**Scientist:** The target is a DUF5615 domain-containing protein from Pseudomonadota, possibly just one domain of it, and the binder is a 70-residue minibinder.

The target sequence is: MSKPALLADENFPLPVIAGLRQAGYDVLSIASSVPGINDRAVLELACRTGRRLLTFDADFGDLVCFRGVLPPKAVLYFRLHPIKVAEVLSVALRALEETPDGHLAVVTRENTRLRPFLSRQKQ

The starting binder is: SAALRALSPADLREYRRLKREVKRQYRELARAGALTPEARRVYERLFRNPDAMVLVLKGYREWARRRRAQ

Predicted structure:
């Protein structure tokens, strides 16, 4: 299976993006292409381009899980503080293998917790 | 490596410093059992491939620049 295409939000560390590209991932960087777009525009871009979203911003989970915004293939929300670039790359590689489409992944040093997106059917 | 030869002496010193820091972080993760086999392979490839490692370190410089500008 080919590796999923990724979208890295504006605050995602550029050196981690470079490492993911070396691991064979197709990564679109908001910081390098369309800086300053708002969270809903980020989600729309991820959906339109068929990409999984990588972010440190908790607001994306709220939007796709509770506010009914159309989700991308997956959202990986990293809860890593302080940010150490080598650690983020290692954790991202793990989380990408563990996260199915249709889910928000809450990613910590220790694990990846999965929450399915809000169903388009009534819940 | 062509990427290393293109660096000014000041940039080469910064490259060496950042490379040492990334290796230190990698070793801490390895010691803690926090590396998947794929992550280990990615890091080992980066350390053996100076052109790839220069791209990572250019990312560090740009990322740090953007954070200072915030």
């Amino acid at each position: 299976m080919s590796k999923p295409a990724l979208l890295a939000d504006e605050n995602f560390p550029l050196p981690v993006i470079a490492g993911l590209r070396q691991a064979g991932y197709d990564v679109l960087s908001i910081a390098s292409s369309v800086p300053g777009i708002n969270d809903r525009a980020v989600l729309e871009l991820a959906c339109r381009t068929g990409r999984r979203l990588l972010t440190f911003d908790a607001d994306f989970g709220d939007l796709v899980c509770f506010r009914g915004v159309l989700p991308p293939k997956a959202v990986l929300y990293f809860r890593l503080h302080p940010i150490k670039v080598a650690e983020v790359l290692s954790v991202a590689l793990r989380a990408l293998e563990e996260t199915p489409d249709g889910h928000l992944a809450v990613v910590t040093r220790e694990n990846t917790r999965l929450r399915p997106f809000l169903s388009r059917q009534k819940q | 490596s062509a990427a290393l030869r293109a660096l000014s002496p000041a940039d080469l010193r910064e490259y060496r410093r950042l490379k040492r820091e990334v290796k230190r972080q990698y070793r801490e993760l390895a010691r803690a059992g926090a590396l998947t086999p794929e992550a280990r392979r990615v890091y080992e490839r980066l350390f053996r491939n100076p052109d790839a490692m220069v791209l990572v370190l250019k990312g560090y410089r740009e990322w740090a620049r953007r954070r200072r500008a915030q």

Where do they meet?

**Colleague:** The site is mostly helical. One part includes target residues P13, L14, P15, A18, Q22 and A23, and the other runs from I83 to E97. Every structure here, and every rise, fall or lack of change, is computed rather than measured.

**Scientist:** Take G59I. The glycine, in binder helix 4, only grazes target L14 and P15. What happens?

**Colleague:** Predicted affinity falls, and the mutant cannot be placed reliably on the target. A branched side chain may lack room where this helix passes the target. The starting design remains the incumbent, the best so far and the basis for each new mutant.

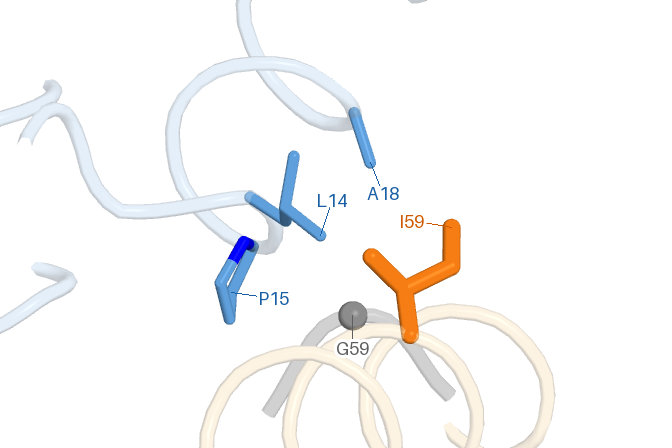
G59I beside target L14, P15 and A18, with the old side chain gray, the new one orange and target residues blue. Throughout, dashed lines are the polar contacts of just the one model drawn; a bond that most other predictions lack is treated as absent in the text.

**Scientist:** Binder E38, in helix 3, forms a salt bridge with target K3 but sits near the like charge of target E97. What about E38H?

**Colleague:** It ties with the incumbent and is not kept. Histidine hydrogen-bonds to E97, so relief of the repulsion may offset the lost salt bridge.

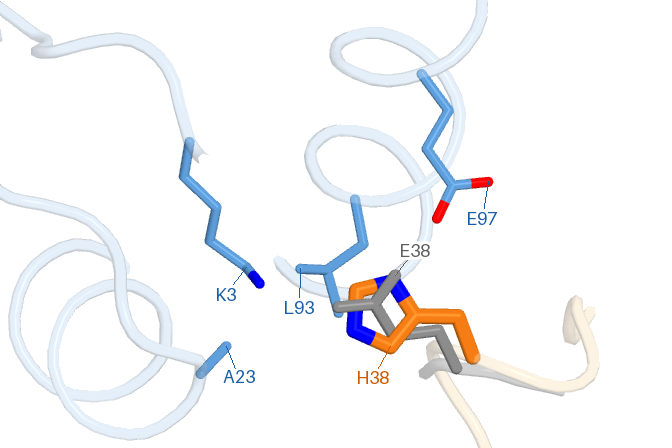
E38H with target K3, A23, L93 and E97.

**Scientist:** In the same helix, Y43 lies against target A86 and L89 and hydrogen-bonds to the A86 backbone. How does Y43L fare?

**Colleague:** Predicted affinity rises sharply, making this the incumbent. Leucine gives up the hydrogen bond but still touches both residues, and binder Q25 gains contact with target K84. A smaller aliphatic side chain probably fits this nonpolar patch better than an aromatic ring.

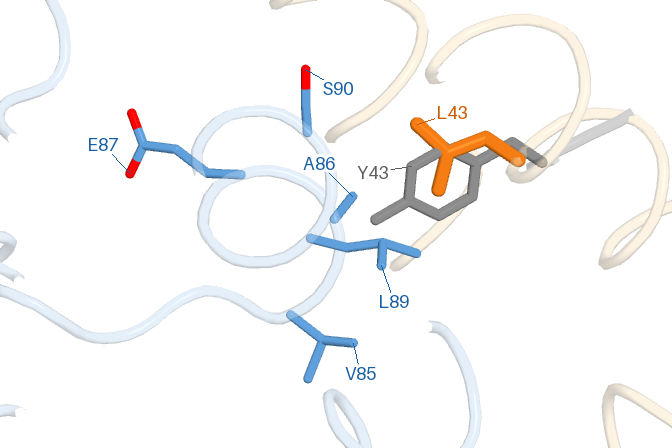
Y43L among target V85, A86, E87, L89 and S90.

**Scientist:** And L55P? That leucine, in binder helix 4, just brushes target A18 and Q22.

**Colleague:** The mutant is superior by the score, and L55P is carried forward. Proline makes equally faint contact, but binder V42 now meets target L89 and binder V56 meets target A18. Binder Q25 loses a hydrogen bond to the target's V85 backbone, and binder L29 leaves target A86. Proline usually strains a helix, but replacing this leucine may let the neighbours settle differently.

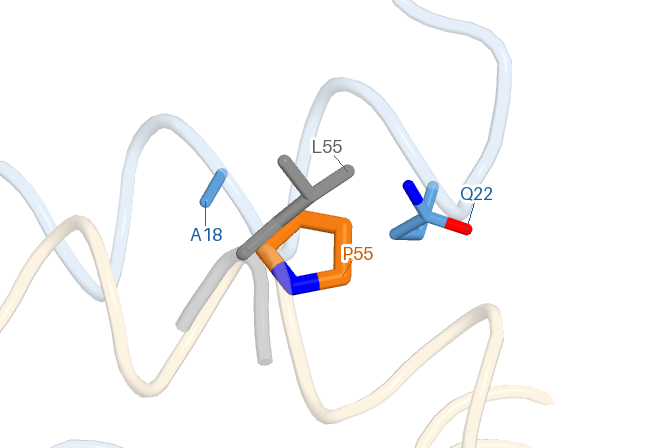
L55P near target A18 and Q22.

**Scientist:** R61, also in helix 4, has no consistent contact with the target. What does R61L do?

**Colleague:** Predicted affinity rises, so the substitution joins the incumbent. Target L89 is now contacted by binder L43 instead of V42, and binder Y60 loses contact with target V85. L61 itself makes no lasting contact, so any effect is presumably indirect, and the contacts do not explain it.

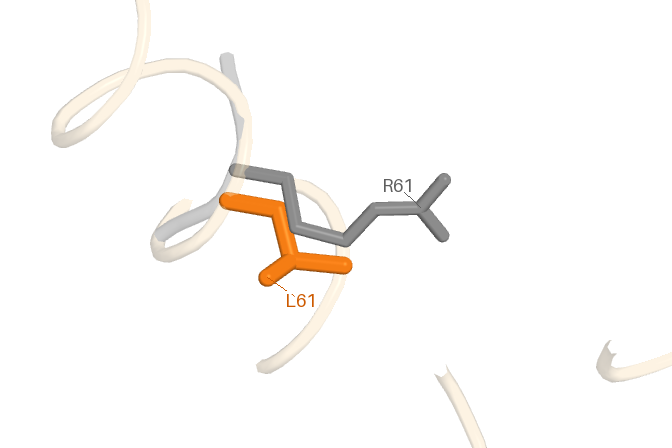
R61L, with no target residue close enough to draw.

**Scientist:** Binder V56, in helix 4, rests on target P15 and A18. How does V56M compare?

**Colleague:** Predicted affinity holds about level, and valine stays. Methionine keeps P15 and trades A18 for target V85, while binder L43 loses target L89. The longer side chain seems to redistribute packing without a net gain.

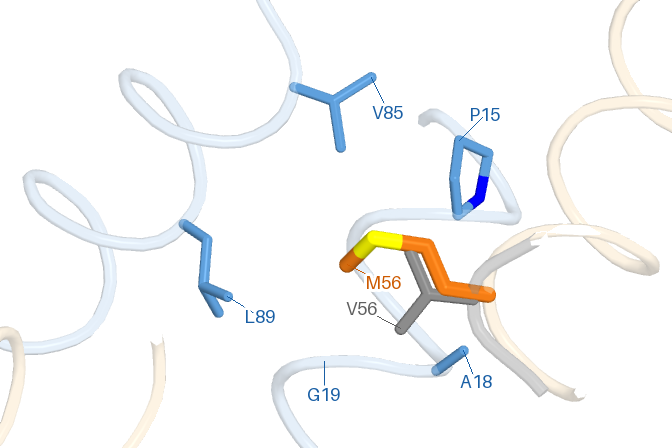
V56M with target P15, A18, G19, V85 and L89.

**Scientist:** In binder helix 2, L29 leans on target E87. What comes of L29F?

**Colleague:** It is far inferior by the score. Phenylalanine touches target E87 and S90, but binder Q25 loses its hydrogen bonds to the target backbone at A86 and E87. The bulky ring may push helix 2 out of the position those bonds require.

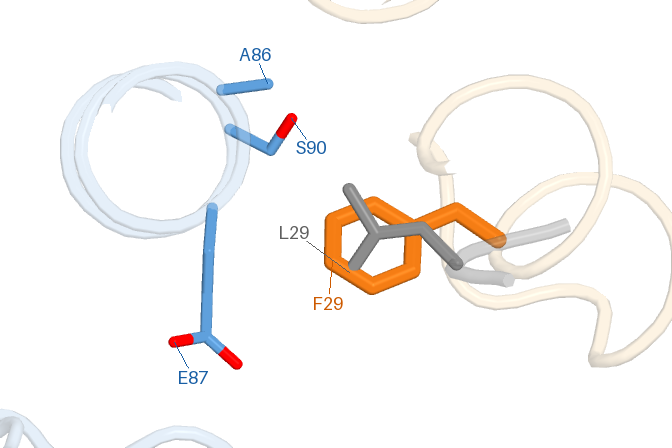
L29F beside target A86, E87 and S90.

**Scientist:** Back at binder E38, paired with target K3 and close to target E97, what about E38N?

**Colleague:** There is no real change by the score, so glutamate remains. Asparagine hydrogen-bonds to E97, as histidine does. Removing the charge again appears to cancel an attraction and a repulsion together.

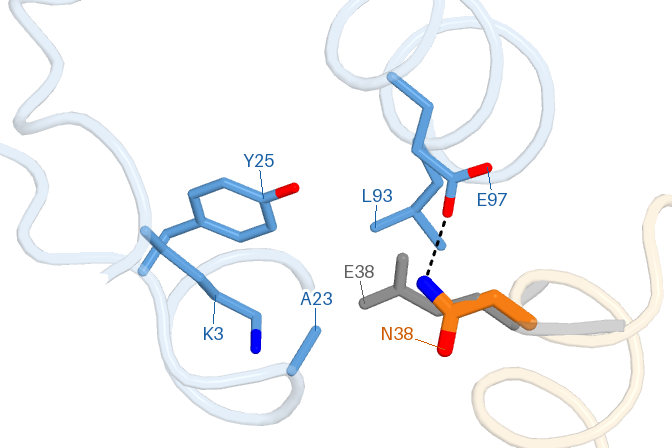
E38N with target K3, A23, Y25, L93 and E97.

**Scientist:** How does L29V do, replacing the binder leucine that lies on target E87?

**Colleague:** Predicted affinity falls. Valine still touches E87, and binder E28 gains a salt bridge with target K84. Binder Q25, however, swaps its hydrogen bond to the target's E87 backbone for one to V85, and binder L43 loses target L89. The shorter, beta-branched side chain may seat the helix less well.

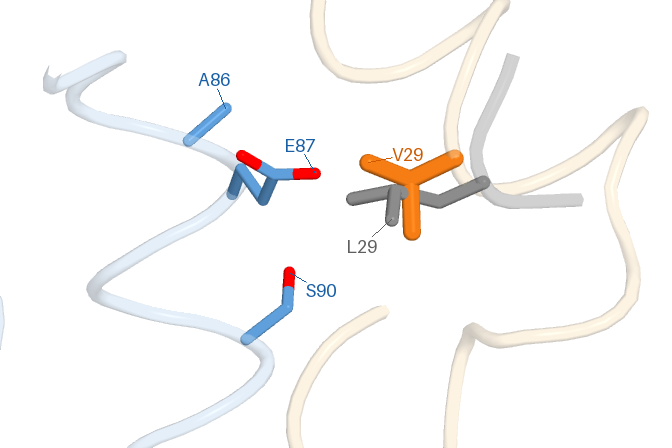
L29V beside target A86, E87 and S90.

**Scientist:** Binder A52, in helix 4, sits against target Q22. What is the result of A52Y?

**Colleague:** By the score, it is inferior to the incumbent. Tyrosine keeps the Q22 contact and binder V22 reaches target A86, but binder L46 and L43 lose target Q22 and L89, respectively. The large ring probably crowds neighbouring helix 3 away from its contacts.

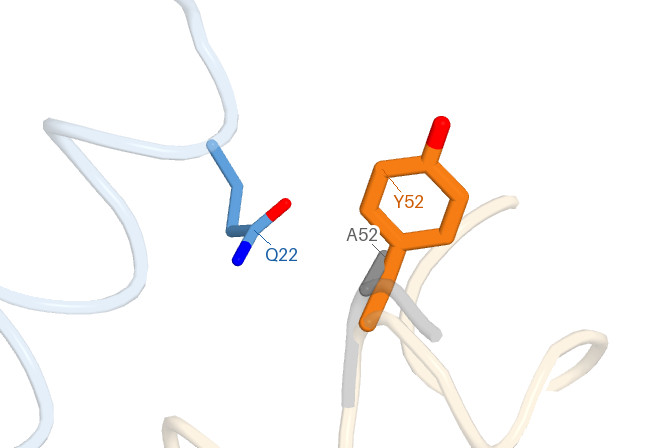
A52Y next to target Q22.

**Scientist:** The incumbent's P55 only skims target A18 and Q22. And P55D?

**Colleague:** The two are about even, and proline is retained. Aspartate hydrogen-bonds to Q22, while binder Q25 shifts a hydrogen bond from the target backbone at E87 to V85, and binder L43 loses target L89. The tie suggests that the earlier gain here may owe more to removing leucine than to anything unique about proline.

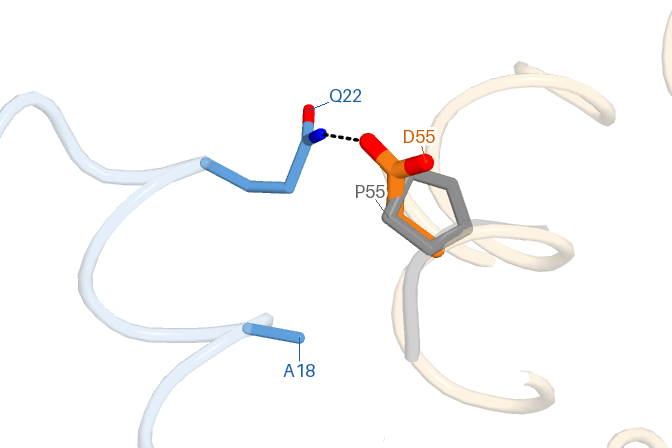
P55D near target A18 and Q22.

**Scientist:** A34, in a binder loop, makes glancing contact with target S90. What does A34T give?

**Colleague:** Predicted affinity is essentially unchanged, so alanine stays. Threonine's contact with S90 is just as slight, which suggests its hydroxyl finds little to do.

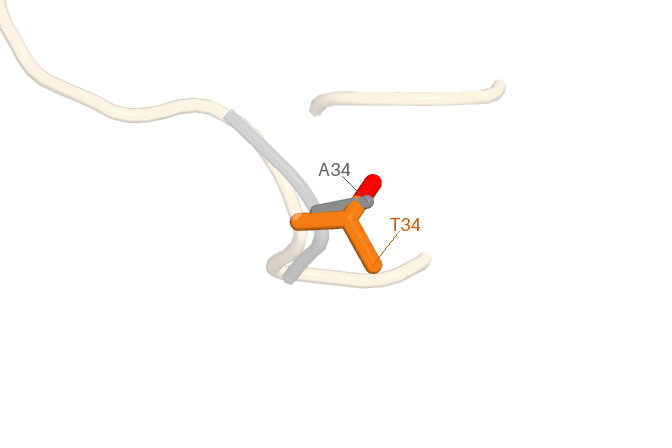
A34T, with no target residue near enough to show.

**Scientist:** What about E28Q in binder helix 2, where the glutamate scarcely reaches target K84?

**Colleague:** It is neutral by the score and is not adopted. Glutamine has no persistent target contact, and the original one was probably too marginal to be missed.

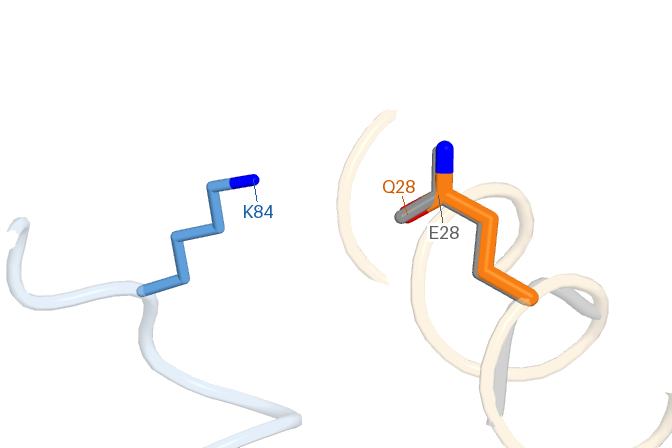
E28Q with target K84.

**Scientist:** Consider L29H, again at the binder leucine next to target E87. How does it rank?

**Colleague:** This mutant is inferior by the score. Histidine merely grazes target S90 and no longer lies on E87, although binder A39 gains target L93. Together with phenylalanine and valine, it suggests that the position prefers leucine's particular length and nonpolar shape.

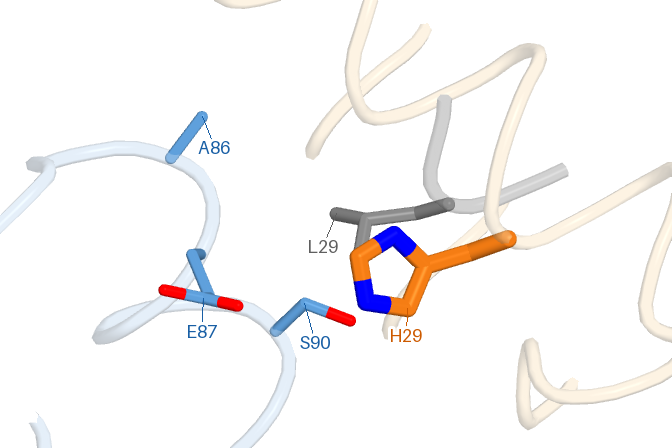
L29H beside target A86, E87 and S90.

**Scientist:** Binder V42, in helix 3, nestles against target A23 and L93. What happens with V42R?

**Colleague:** Predicted affinity falls steeply, and no dependable bound arrangement emerges. The likely cause is a long, charged side chain placed against a nonpolar patch that suits a compact one.

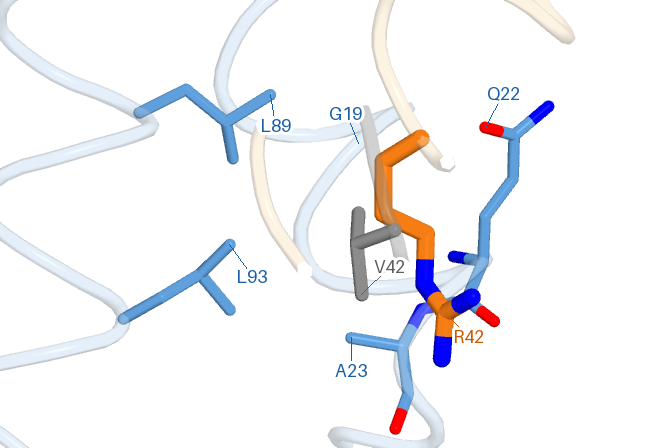
V42R with target G19, Q22, A23, L89 and L93.

**Scientist:** Its neighbour L43 contacts target A86 and L89. How about L43E?

**Colleague:** It is inferior by a wide margin, and its placement on the target is uncertain. Burying a carboxylate against alanine and leucine would cost it its surrounding water with no partner in return, which plausibly explains the result.

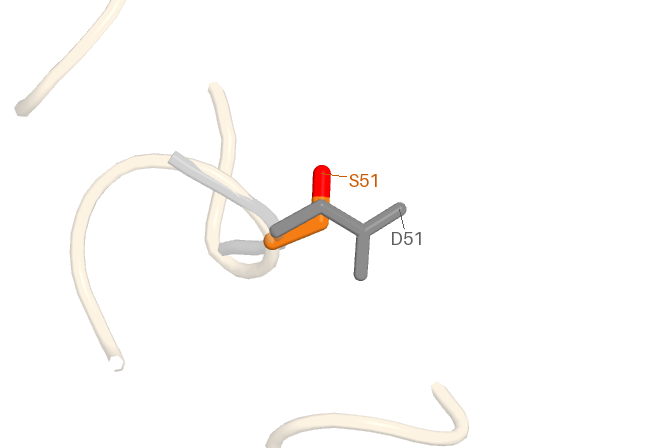
D51S, with no target residue close enough to draw.

**Scientist:** Binder D51, in helix 4, lightly touches target Q22. What does D51S do?

**Colleague:** Predicted affinity stays about the same, and aspartate remains. Serine touches Q22 just as lightly, so this position appears to contribute little. In the series, D51S comes just before L43E, and both are compared with the same incumbent.

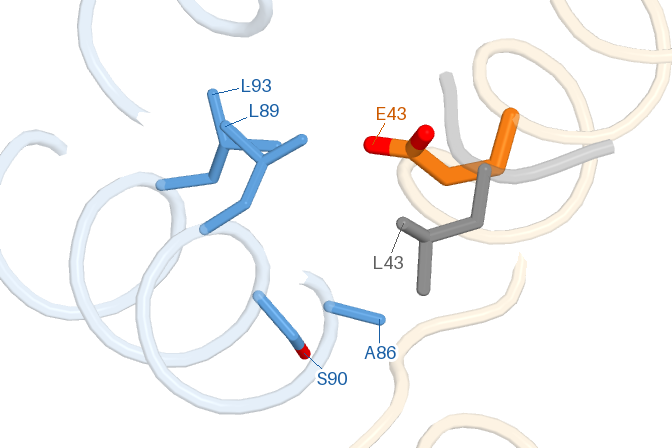
L43E laid onto the earlier design's pose, with target A86, L89, S90 and L93.

**Scientist:** Binder E38 still bridges to target K3 near target E97. How does E38H fare on the present incumbent?

**Colleague:** It comes out level and is not kept. Histidine again hydrogen-bonds to E97 in place of the salt bridge, so the trade seems even in this background too.

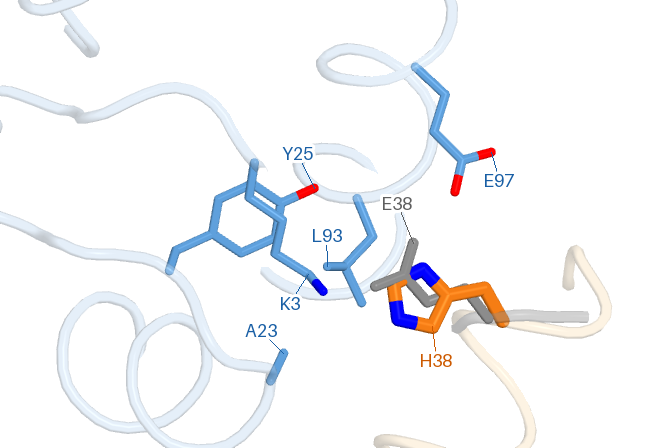
E38H with target K3, A23, Y25, L93 and E97.

**Scientist:** Binder E62, in helix 4, lies along target L14. What about E62K?

**Colleague:** There is a large fall in predicted affinity. Lysine still touches L14, while binder L43 loses target L89. Those contacts hardly explain so large an effect. Reversing the charge might unsettle this arginine-rich end of the binder.

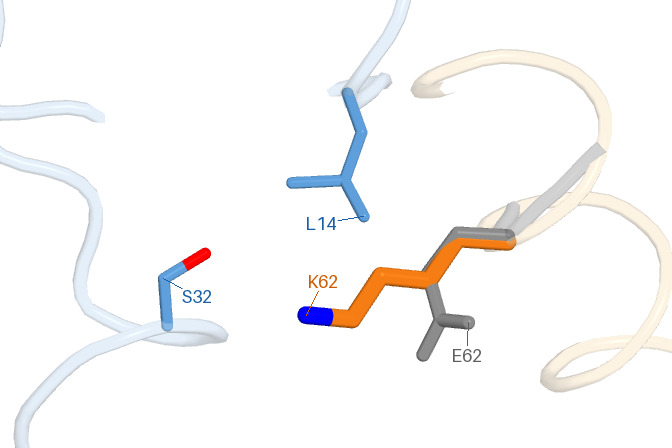
E62K near target L14 and S32.

**Scientist:** Which design is best overall?

**Colleague:** The one carrying Y43L/L55P/R61L. It is far superior to the start by the score, and its interface is predicted with confidence.

Its sequence is: SAALRALSPADLREYRRLKREVKRQYRELARAGALTPEARRVLERLFRNPDAMVPVLKGYLEWARRRRAQ

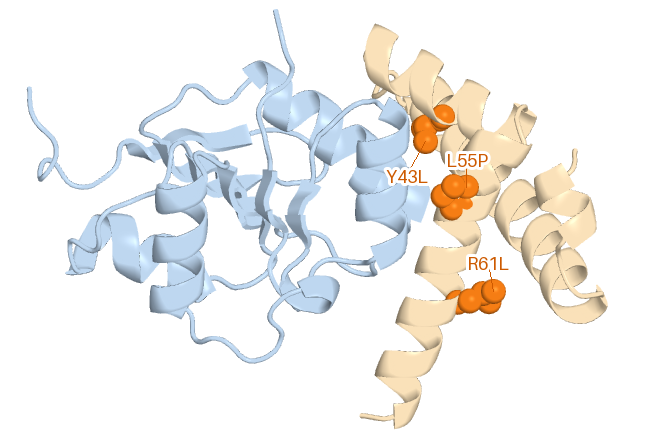
The final complex, with the target pale blue, the binder pale orange and the Y43L/L55P/R61L side chains as orange spheres.

**Scientist:** So what does this target want from a binder?

**Colleague:** The predictions favor compact aliphatic side chains on binder helix 3, with V42 against target A23 and L93, and L43 against target A86 and L89. On helix 2 they favor leucine at 29, with binder Q25 hydrogen-bonding to the target backbone at A86 and E87. On helix 4, binder V56, Y60 and W63 cover the patch around target P15, although no substitution tests the two aromatics. Proline or aspartate at 55 and leucine at 61 are also favored, for less clear reasons.

The predictions argue against arginine at binder position 42, glutamate or tyrosine at 43, rings or valine at 29, bulk at 52 or 59, and lysine at 62. Polar substitutions at binder positions 28, 34, 38 and 51 leave predicted affinity about where it is, so the fit of the nonpolar side chains appears to deserve attention first.